The starting design is a 115-residue nanobody (VHH), set against a tetratricopeptide repeat protein from Dictyostelium, possibly a single domain of it. At the outset, the calculation cannot place the nanobody on the target with any confidence. All structures and changes in binding described here are computed, and none has been checked by measurement.

Target sequence: MSTTNNTPTPTPTSTPQYNKPSILSPVRLLEKLSKIDEGSRENTPIPSTATLLMITGMQSIGKNQKVAGEKLTKALEAAEKNKNQEELAAALLGLGYFYITTTDYDKSIQLYNASLAIWKQIHGNDFIHLADLILDIAKIYQCQNNEVEFKKTIESYQTLFKNNNKTPPTTCG

Starting nanobody: EVQLVESGGGLVQTGDSLRLSCAASGSTISRYSTAWFRQAPGKQRELVARVWRVGYIEYADFAKVRFTISRDTAKQTVYLQMSSLRPEDTAVYYCAVLDDGDWYWGQGTQVTVSS

In silico complex, binder last:
């Protein structure tokens, strides 16, 4: 006879569904974050070592995780050395995303928060295109079962839209 | 020129805690990735913990539960809090910074954990 009666009674609530890592790839995030300077796009330089390592590391995810981890770690090292803030912020997302795919949420959250701090330095705290990154950070905290930081991050997300005189995307009506 | 001075090592017993400090010259802690390494007799130097310039922290597997790296940029000091020490933690512990691809080392501080 099996027994499954482990109380306590769960509190019924309508809980927002921020589930599992439905995290945007860093490529998608960077499309919005890296396009603030249209002059830079027209004068696109040859990709740096850090950028090439990040791209090829990302391509290795799901195919060769050891190579992915090594390349993305080297990308971050190269970005710290060359002191390019955009490349540093991008490499942090790349390595952070790798750790999401290996379920190392403690490492990924550090890397994503470091990247967010740099994007805020580049664009200002109220740059609307930070929204997707902030939401991904909330999802990582949810994966950690860290309700305190999850709620704070959702509040940051909502504040970002308020400060831009906008409302967050919702399922209206 | 970077100067790193470790302190806080000594002889302790199994289960004890110990806090290592690394005082750095100038704005070294703000400008560089910093780390603690250790080297036991006859072994290669190995990473214990690293704080990347951006604040990202890595630990070796043996350290991630029992050791905590931190830094105080106002004091230009890096710390390694070690708890639940074991005889296998006996080593010379080195503070280090990564500048332009090269590690710059302190003199080291001896930690000896007796059974």
């Amino acid at each position: 006879m099996s027994t499954t009666n482990n109380t306590p009674t769960p509190t019924p609530t309508s809980t927002p569904q921020y589930n599992k890592p439905s995290i945007l790839s860093p490529v998608r995030l960077l499309e919005k974050l890296s396009k603030i300077d249209e002059g830079s796009r027209e004068n696109t330089p040859i990709p740096s070592t850090a950028t090439l390592l990040m791209i090829t590391g990302m391509q290795s995810i799901g195919k060769n995780q050891k190579v992915a981890g090594e390349k993305l770690t080297k990308a971050l090292e190269a970005a710290e050395k060359n002191k390019n803030q955009e490349e540093l912020a991008a490499a942090l997302l790349g390595l952070g995303y790798f750790y999401i795919t290996t379920t190392d949420y403690d490492k990924s959250i550090q890397l994503y928060n470091a990247s967010l701090a740099i994007w805020k330095q580049i664009h200002g705290n109220d740059f609307i295109h930070l929204a997707d990154l902030i939401l991904d950070i909330a999802k990582i905290y949810q994966c950690q079962n860290n309700e305190v930081e999850f709620k704070k991050t959702i509040e940051s997300y909502q504040t970002l839209f308020k400060n831009n005189n906008k409302t967050p995307p919702t399922t209206c009506g | 020129e970077v100067q790193l001075v470790e302190s806080g090592g000594g002889l302790v017993q199994t289960g004890d805690s110990l806090r290592l400090s690394c005082a750095a010259s100038g704005s070294t802690i703000s400008r560089y990735s910093t780390a603690w390494f250790r080297q036991a007799p006859g072994k290669q130097r190995e990473l214990v913990a690293r704080v990347w310039r951006v604040g990202y922290i890595e630990y070796a597997d043996f350290a991630k539960v029992r050791f905590t790296i931190s830094r105080d940029t106002a004091k230009q000091t890096v710390y390694l809090q070690m708890s639940s020490l074991r005889p296998e933690d006996t080593a010379v512990y080195y503070c280090a910074v990564l500048d332009d691809g090269d590690w710059y080392w302190g003199q080291g501080t001896q930690v000896t954990v007796s059974s």

Residues are numbered sequentially along each chain, not by an antibody scheme. Mutations are always in the nanobody, and each mutant is made from the running best and compared with it.

## Mutant 1: positions 31 and 98

R31L in CDR1 is paired with L98R in CDR3. Without a reliable starting pose, neither old residue has contacts to assign. Computed binding goes up, and this mutant becomes the running best.

R98 forms a salt bridge with E77 on a target helix, while L31 finds no stable partner. The new charge pair plausibly helps to locate the nanobody, although the two mutations are not tested apart.

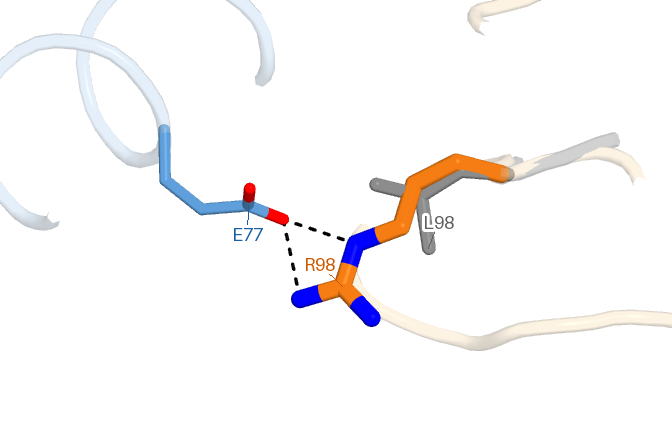
L98R beside target E77, with the old side chain in gray, the new one in orange and the target in blue, as in all the close-ups. Each close-up shows one of several predicted models, with close polar atoms joined by dashes; the discussion ignores those that don't recur across predictions.

## Mutant 2: positions 56 and 101

Y56D replaces a CDR2 tyrosine that lies against the target's L95, K107, Q110 and L111. G101S alters a CDR3 glycine that only grazes target E77 and K81. The mutant scores far below the running best and has no dependable pose.

A short, charged aspartate is a poor substitute for a ring resting on leucines, so Y56D is the likelier cause. Losing the glycine's flexibility may also matter.

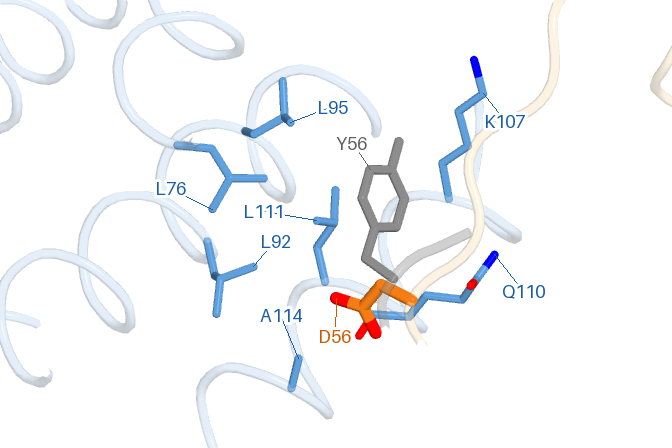
Y56D laid onto the earlier design's pose, among target L76, L92, L95, K107, Q110, L111 and A114.

## Mutant 3: positions 53 and 56

R53K keeps the positive charge of a CDR2 residue whose backbone hydrogen-bonds to target E80. Y56L puts an aliphatic side chain in place of the ring on the patch around target L111. The pair is strongly disfavored by the calculation, which no longer settles on a pose.

Hydrophobicity alone may be insufficient at position 56, since leucine lacks tyrosine's reach and flat face. The lysine's share cannot be separated.

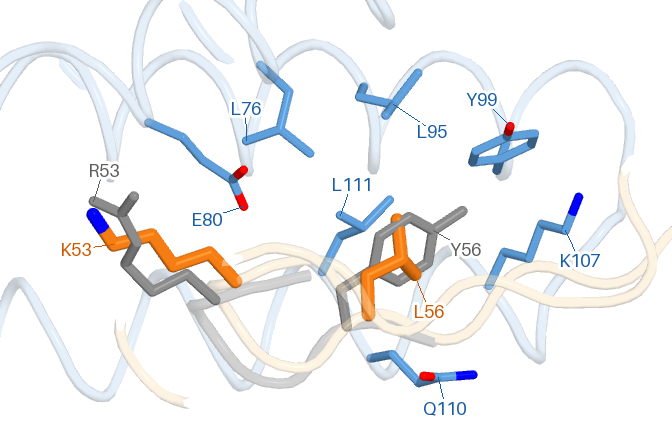
Y56L and R53K with target L76, E80, L95, Y99, K107, Q110 and L111.

## Mutant 4: positions 54, 57 and 100

This mutant combines V54L, I57Q and D100Y. V54 nestles against target L88 and L92 and hydrogen-bonds to E80 through its backbone. The backbone of I57 bonds to target Q110, and D100 brushes target K81. Computed binding goes down sharply, and the placement becomes uncertain.

Both CDR2 mutations remove β-branched side chains, which may help hold the backbone in its bonding geometry. The larger leucine could also crowd its neighbors.

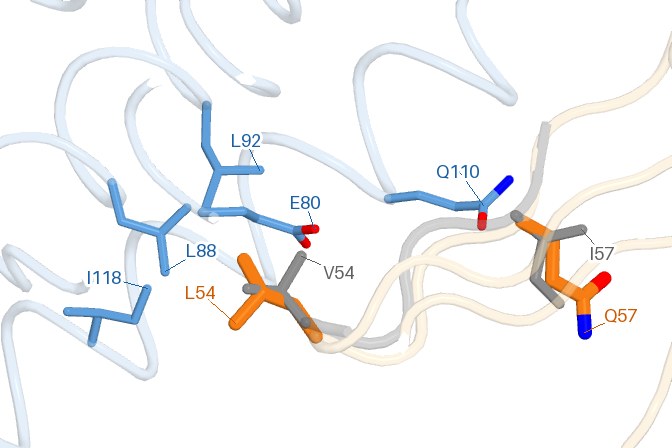
V54L and I57Q superimposed on the earlier design's pose, near target E80, L88, L92, Q110 and I118.

## Mutant 5: positions 50, 53 and 56

R50L, R53I and Y56T all fall in CDR2. R50 forms salt bridges with target E77 and E80, R53 bonds to E80 through its backbone, and Y56 covers the leucine patch. The mutant ranks far worse, with no credible binding mode.

Removing positive charge near the glutamates while shrinking the aromatic contact probably weakens both the polar and the nonpolar parts of the site.

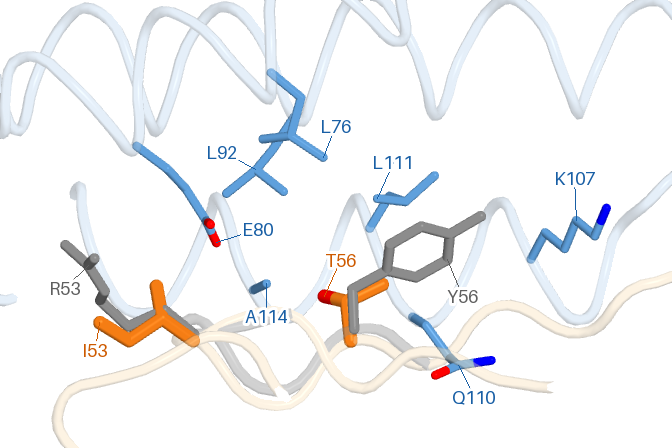
Y56T and R53I laid onto the earlier design's pose, with target L76, E80, L92, K107, Q110, L111 and A114.

## Mutant 6: positions 52 and 54

W52F shrinks a CDR2 ring that spans target T73, L76, E77 and E80, and V54A trims the valine beside target L88 and L92. The result scores well below the running best and cannot be placed confidently.

Both substitutions preserve nonpolar character but remove volume, which suggests that a close fit matters here.

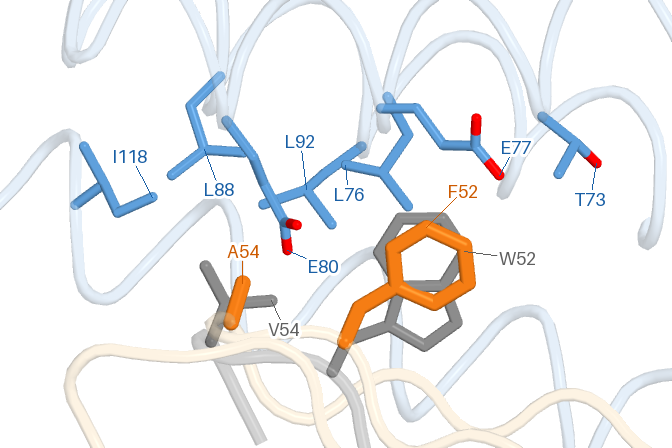
W52F and V54A with target T73, L76, E77, E80, L88, L92 and I118.

## Mutant 7: positions 28, 34 and 100

T28D and T34L change CDR1 residues with no lasting target contact, and D100N neutralizes the aspartate at the edge of target K81. The calculation favors this mutant, and all three mutations are carried forward.

D28 and L34 still have no steady partner, and N100 only skims K81. Elsewhere, nanobody S33 gains a hydrogen bond to target E80, and R53 now packs against that glutamate. The mutated residues' own contacts do not explain the gain, which may come from a shift in the loops.

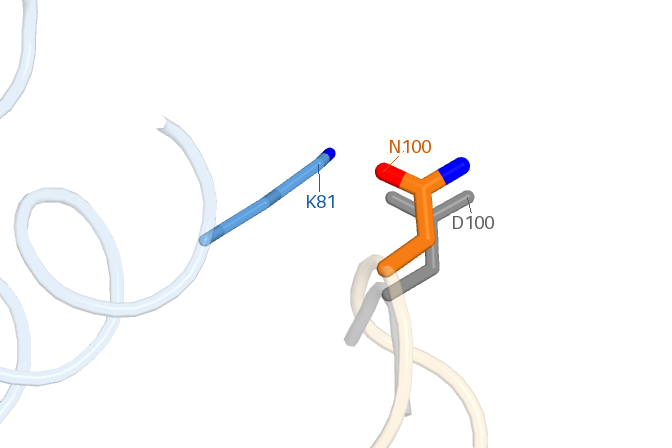
D100N beside target K81.

## Mutant 8: positions 100 and 102

N100D restores the aspartate near target K81, and D102E lengthens a CDR3 side chain with no persistent contact. Computed binding is essentially unchanged, so the running best stays.

D100 touches K81 only lightly, and E102 remains unengaged. Unless the two effects cancel, the charge at position 100 matters little, which hints that the previous gain came from CDR1.

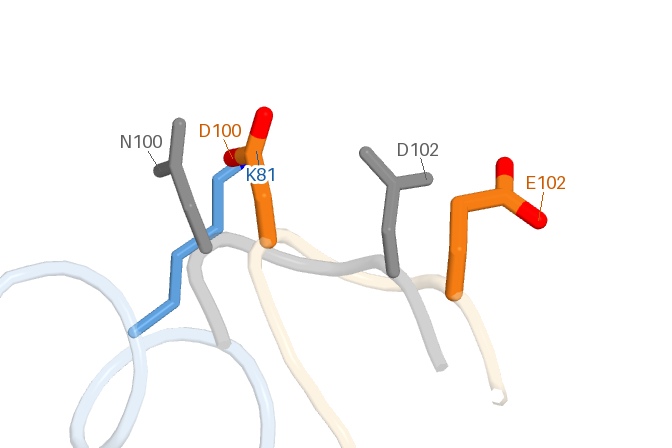
N100D and D102E, with target K81.

## Mutant 9: positions 50, 53 and 98

R50Q, R53L and R98I remove three arginines. R50 pairs with target E77 and E80, R53 lies against E80 and bonds to it through the backbone, and R98 pairs with E77. The mutant ranks much worse and loses its defined pose.

The likely reason is that the glutamates are left without their salt bridges, though no single arginine can be blamed.

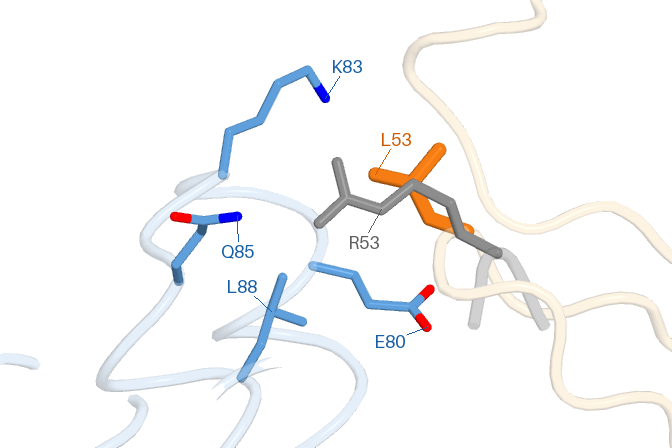
R53L near target E80, K83, Q85 and L88.

## Mutant 10: positions 33 and 57

S33P replaces the CDR1 serine that hydrogen-bonds to target E80. I57L moves the side-chain branch of the residue whose backbone binds target Q110. Computed binding goes down steeply, and no reliable pose emerges.

Proline has neither a hydroxyl nor a backbone NH to offer E80, and it may distort the loop. Leucine also lacks the β-branch that may support position 57.

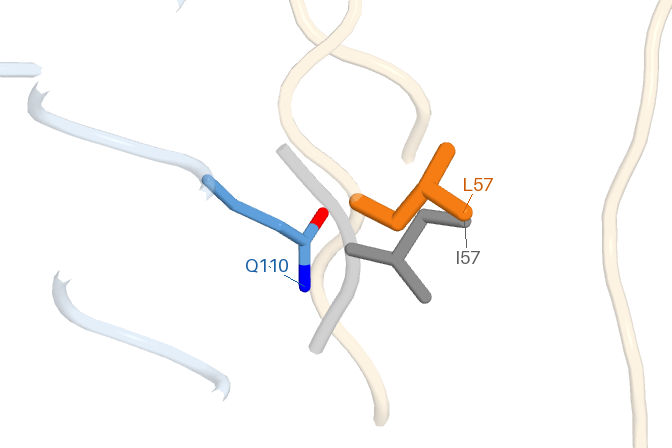
I57L beside target Q110.

## Mutant 11: positions 53, 57 and 98

The mutations are R53S, I57V and R98F. The old residues provide, respectively, packing and a backbone bond to target E80, a backbone bond to target Q110, and a salt bridge to target E77. This mutant scores far above the running best and takes its place.

S53 keeps the arginine's contacts and adds a side-chain hydrogen bond to E80. V57 retains the bond to Q110, and F98 rests against E77 in place of the salt bridge. Nanobody L31 now meets K83 in a target loop, and S33 gains a backbone bond to E80, while R50 loses its bridge to E80. The small serine plausibly lets hydrogen-bond donors close around this glutamate.

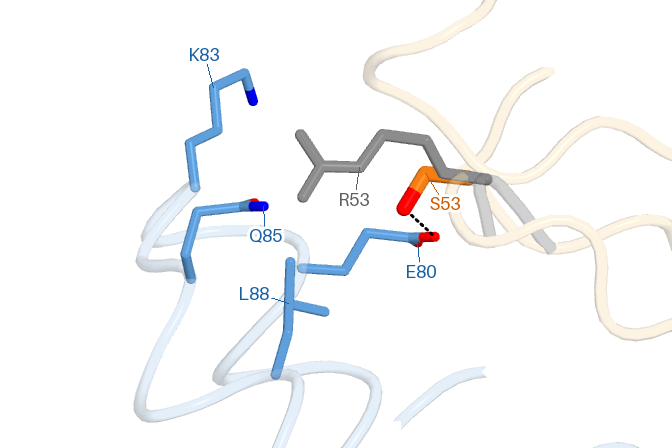
R53S near target E80, K83, Q85 and L88.

## Mutant 12: positions 50 and 56

R50A removes the remaining salt bridge to target E77, and Y56D replaces the ring, which now lies on target Q110 and L111. The calculation heavily disfavors the pair and finds no convincing pose.

The improved bonding around E80 apparently cannot make up for losing both a charge partner and an aromatic contact.

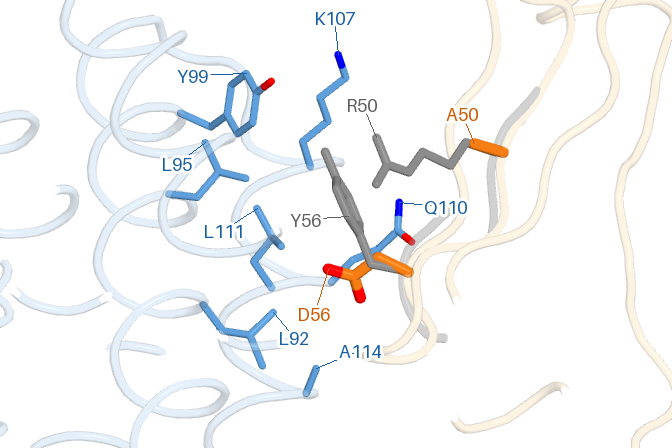
Y56D and R50A placed on the earlier design's pose, with target L92, L95, Y99, K107, Q110, L111 and A114.

## Mutant 13: positions 57 and 98

V57I and F98R reverse two recent mutations, at the valine bonded to target Q110 and the phenylalanine lying on target E77. The mutant ranks better and becomes the running best.

I57 keeps the backbone bond, and R98 restores its salt bridge to E77. Nanobody R50 regains its bridge to target E80, and Y32 settles against target K83. Charge pairing probably suits E77 better than a ring does, although isoleucine may contribute. This design differs from mutant 7 only by R53S, which identifies the serine as the source of the large predicted gain between them.

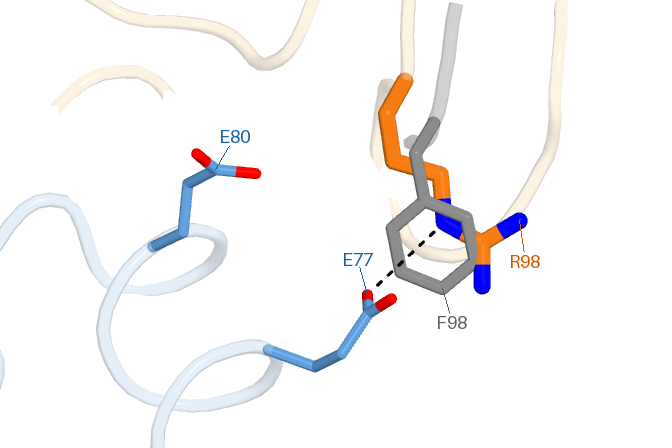
F98R with target E77 and E80.

## Mutant 14: positions 32 and 58

Y32Q replaces the CDR1 ring on target K83, and E58L changes a CDR2 glutamate in marginal contact with target Y99. The mutant scores far below the running best.

Q32 leaves K83 and merely grazes target E80, L58 brushes target K107, and nanobody W52 loses contact with target T73. An aromatic face suits lysine's long side chain, so its removal is a plausible cause. Losing a negative charge near K107 could also count.

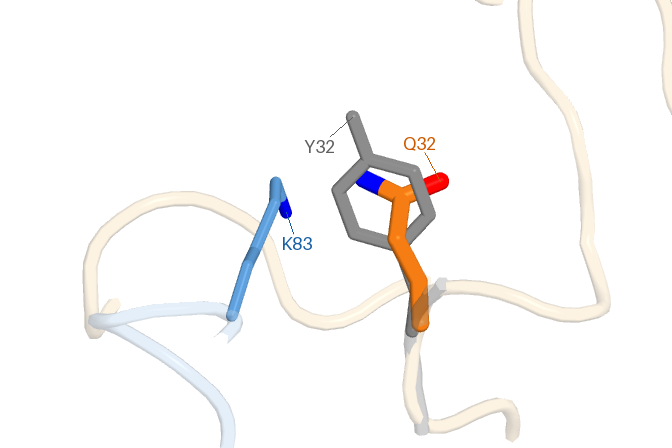
Y32Q beside target K83.

## Mutant 15: positions 53 and 57

S53N enlarges the serine that packs against target E80 and bonds to it through both backbone and side chain. I57V shortens the residue bonded to target Q110. Computed binding goes down, and the running best is kept.

Both backbone bonds survive and N53 still lies against E80, but the side-chain hydrogen bond is gone. That loss is a likely explanation, though valine may share the cost, since mutant 11 also carries it and ranks below mutant 13.

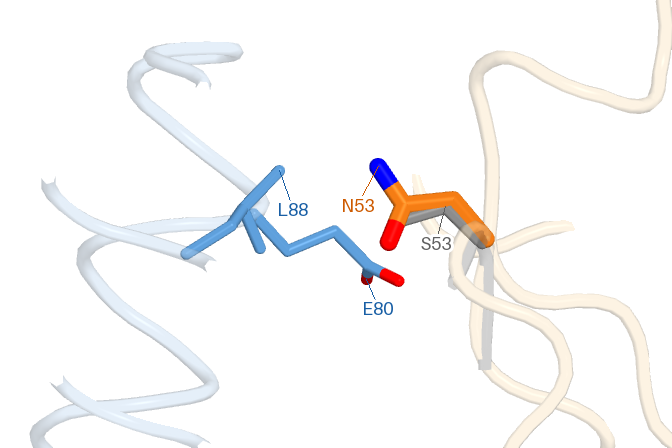
S53N near target E80 and L88.

## The resulting design and its site

The best design overall is mutant 13, carrying T28D, R31L, T34L, R53S, L98R and D100N. It ranks far better than the start, and its interface is predicted with confidence.

Final nanobody: EVQLVESGGGLVQTGDSLRLSCAASGSDISLYSLAWFRQAPGKQRELVARVWSVGYIEYADFAKVRFTISRDTAKQTVYLQMSSLRPEDTAVYYCAVRDNGDWYWGQGTQVTVSS

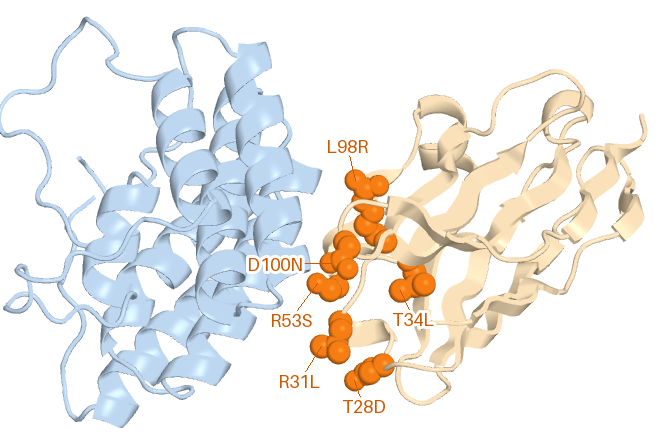
The whole final complex, with the target in pale blue, the nanobody in pale orange and the side chains that differ from the start as orange spheres.

The predictions favor a binder that surrounds the target's helical glutamates, E77 and E80, with positive charges and compact hydrogen-bond donors. Nanobody R50 bridges to both, R98 pairs with E77, and S33 and S53 bond to E80 through backbone and side chain. Serine at 53 is the best-supported single choice, while position 98 also tolerates phenylalanine.

Around this polar center, the calculation favors closely fitted packing: W52 across target T73, L76, E77 and E80, V54 against target L88 and L92, Y56 on target Q110 and L111, and L31 and Y32 against target K83. Position 57 appears to need a β-branched residue, isoleucine or possibly valine, behind its backbone bond to Q110.

The changes to avoid, on these predictions, are removing the charge at 50, shrinking or replacing the rings at 32, 52 and 56, resizing V54, and placing proline at 33. Each was tested only alongside other mutations, so these cautions are less certain than the preference for S53.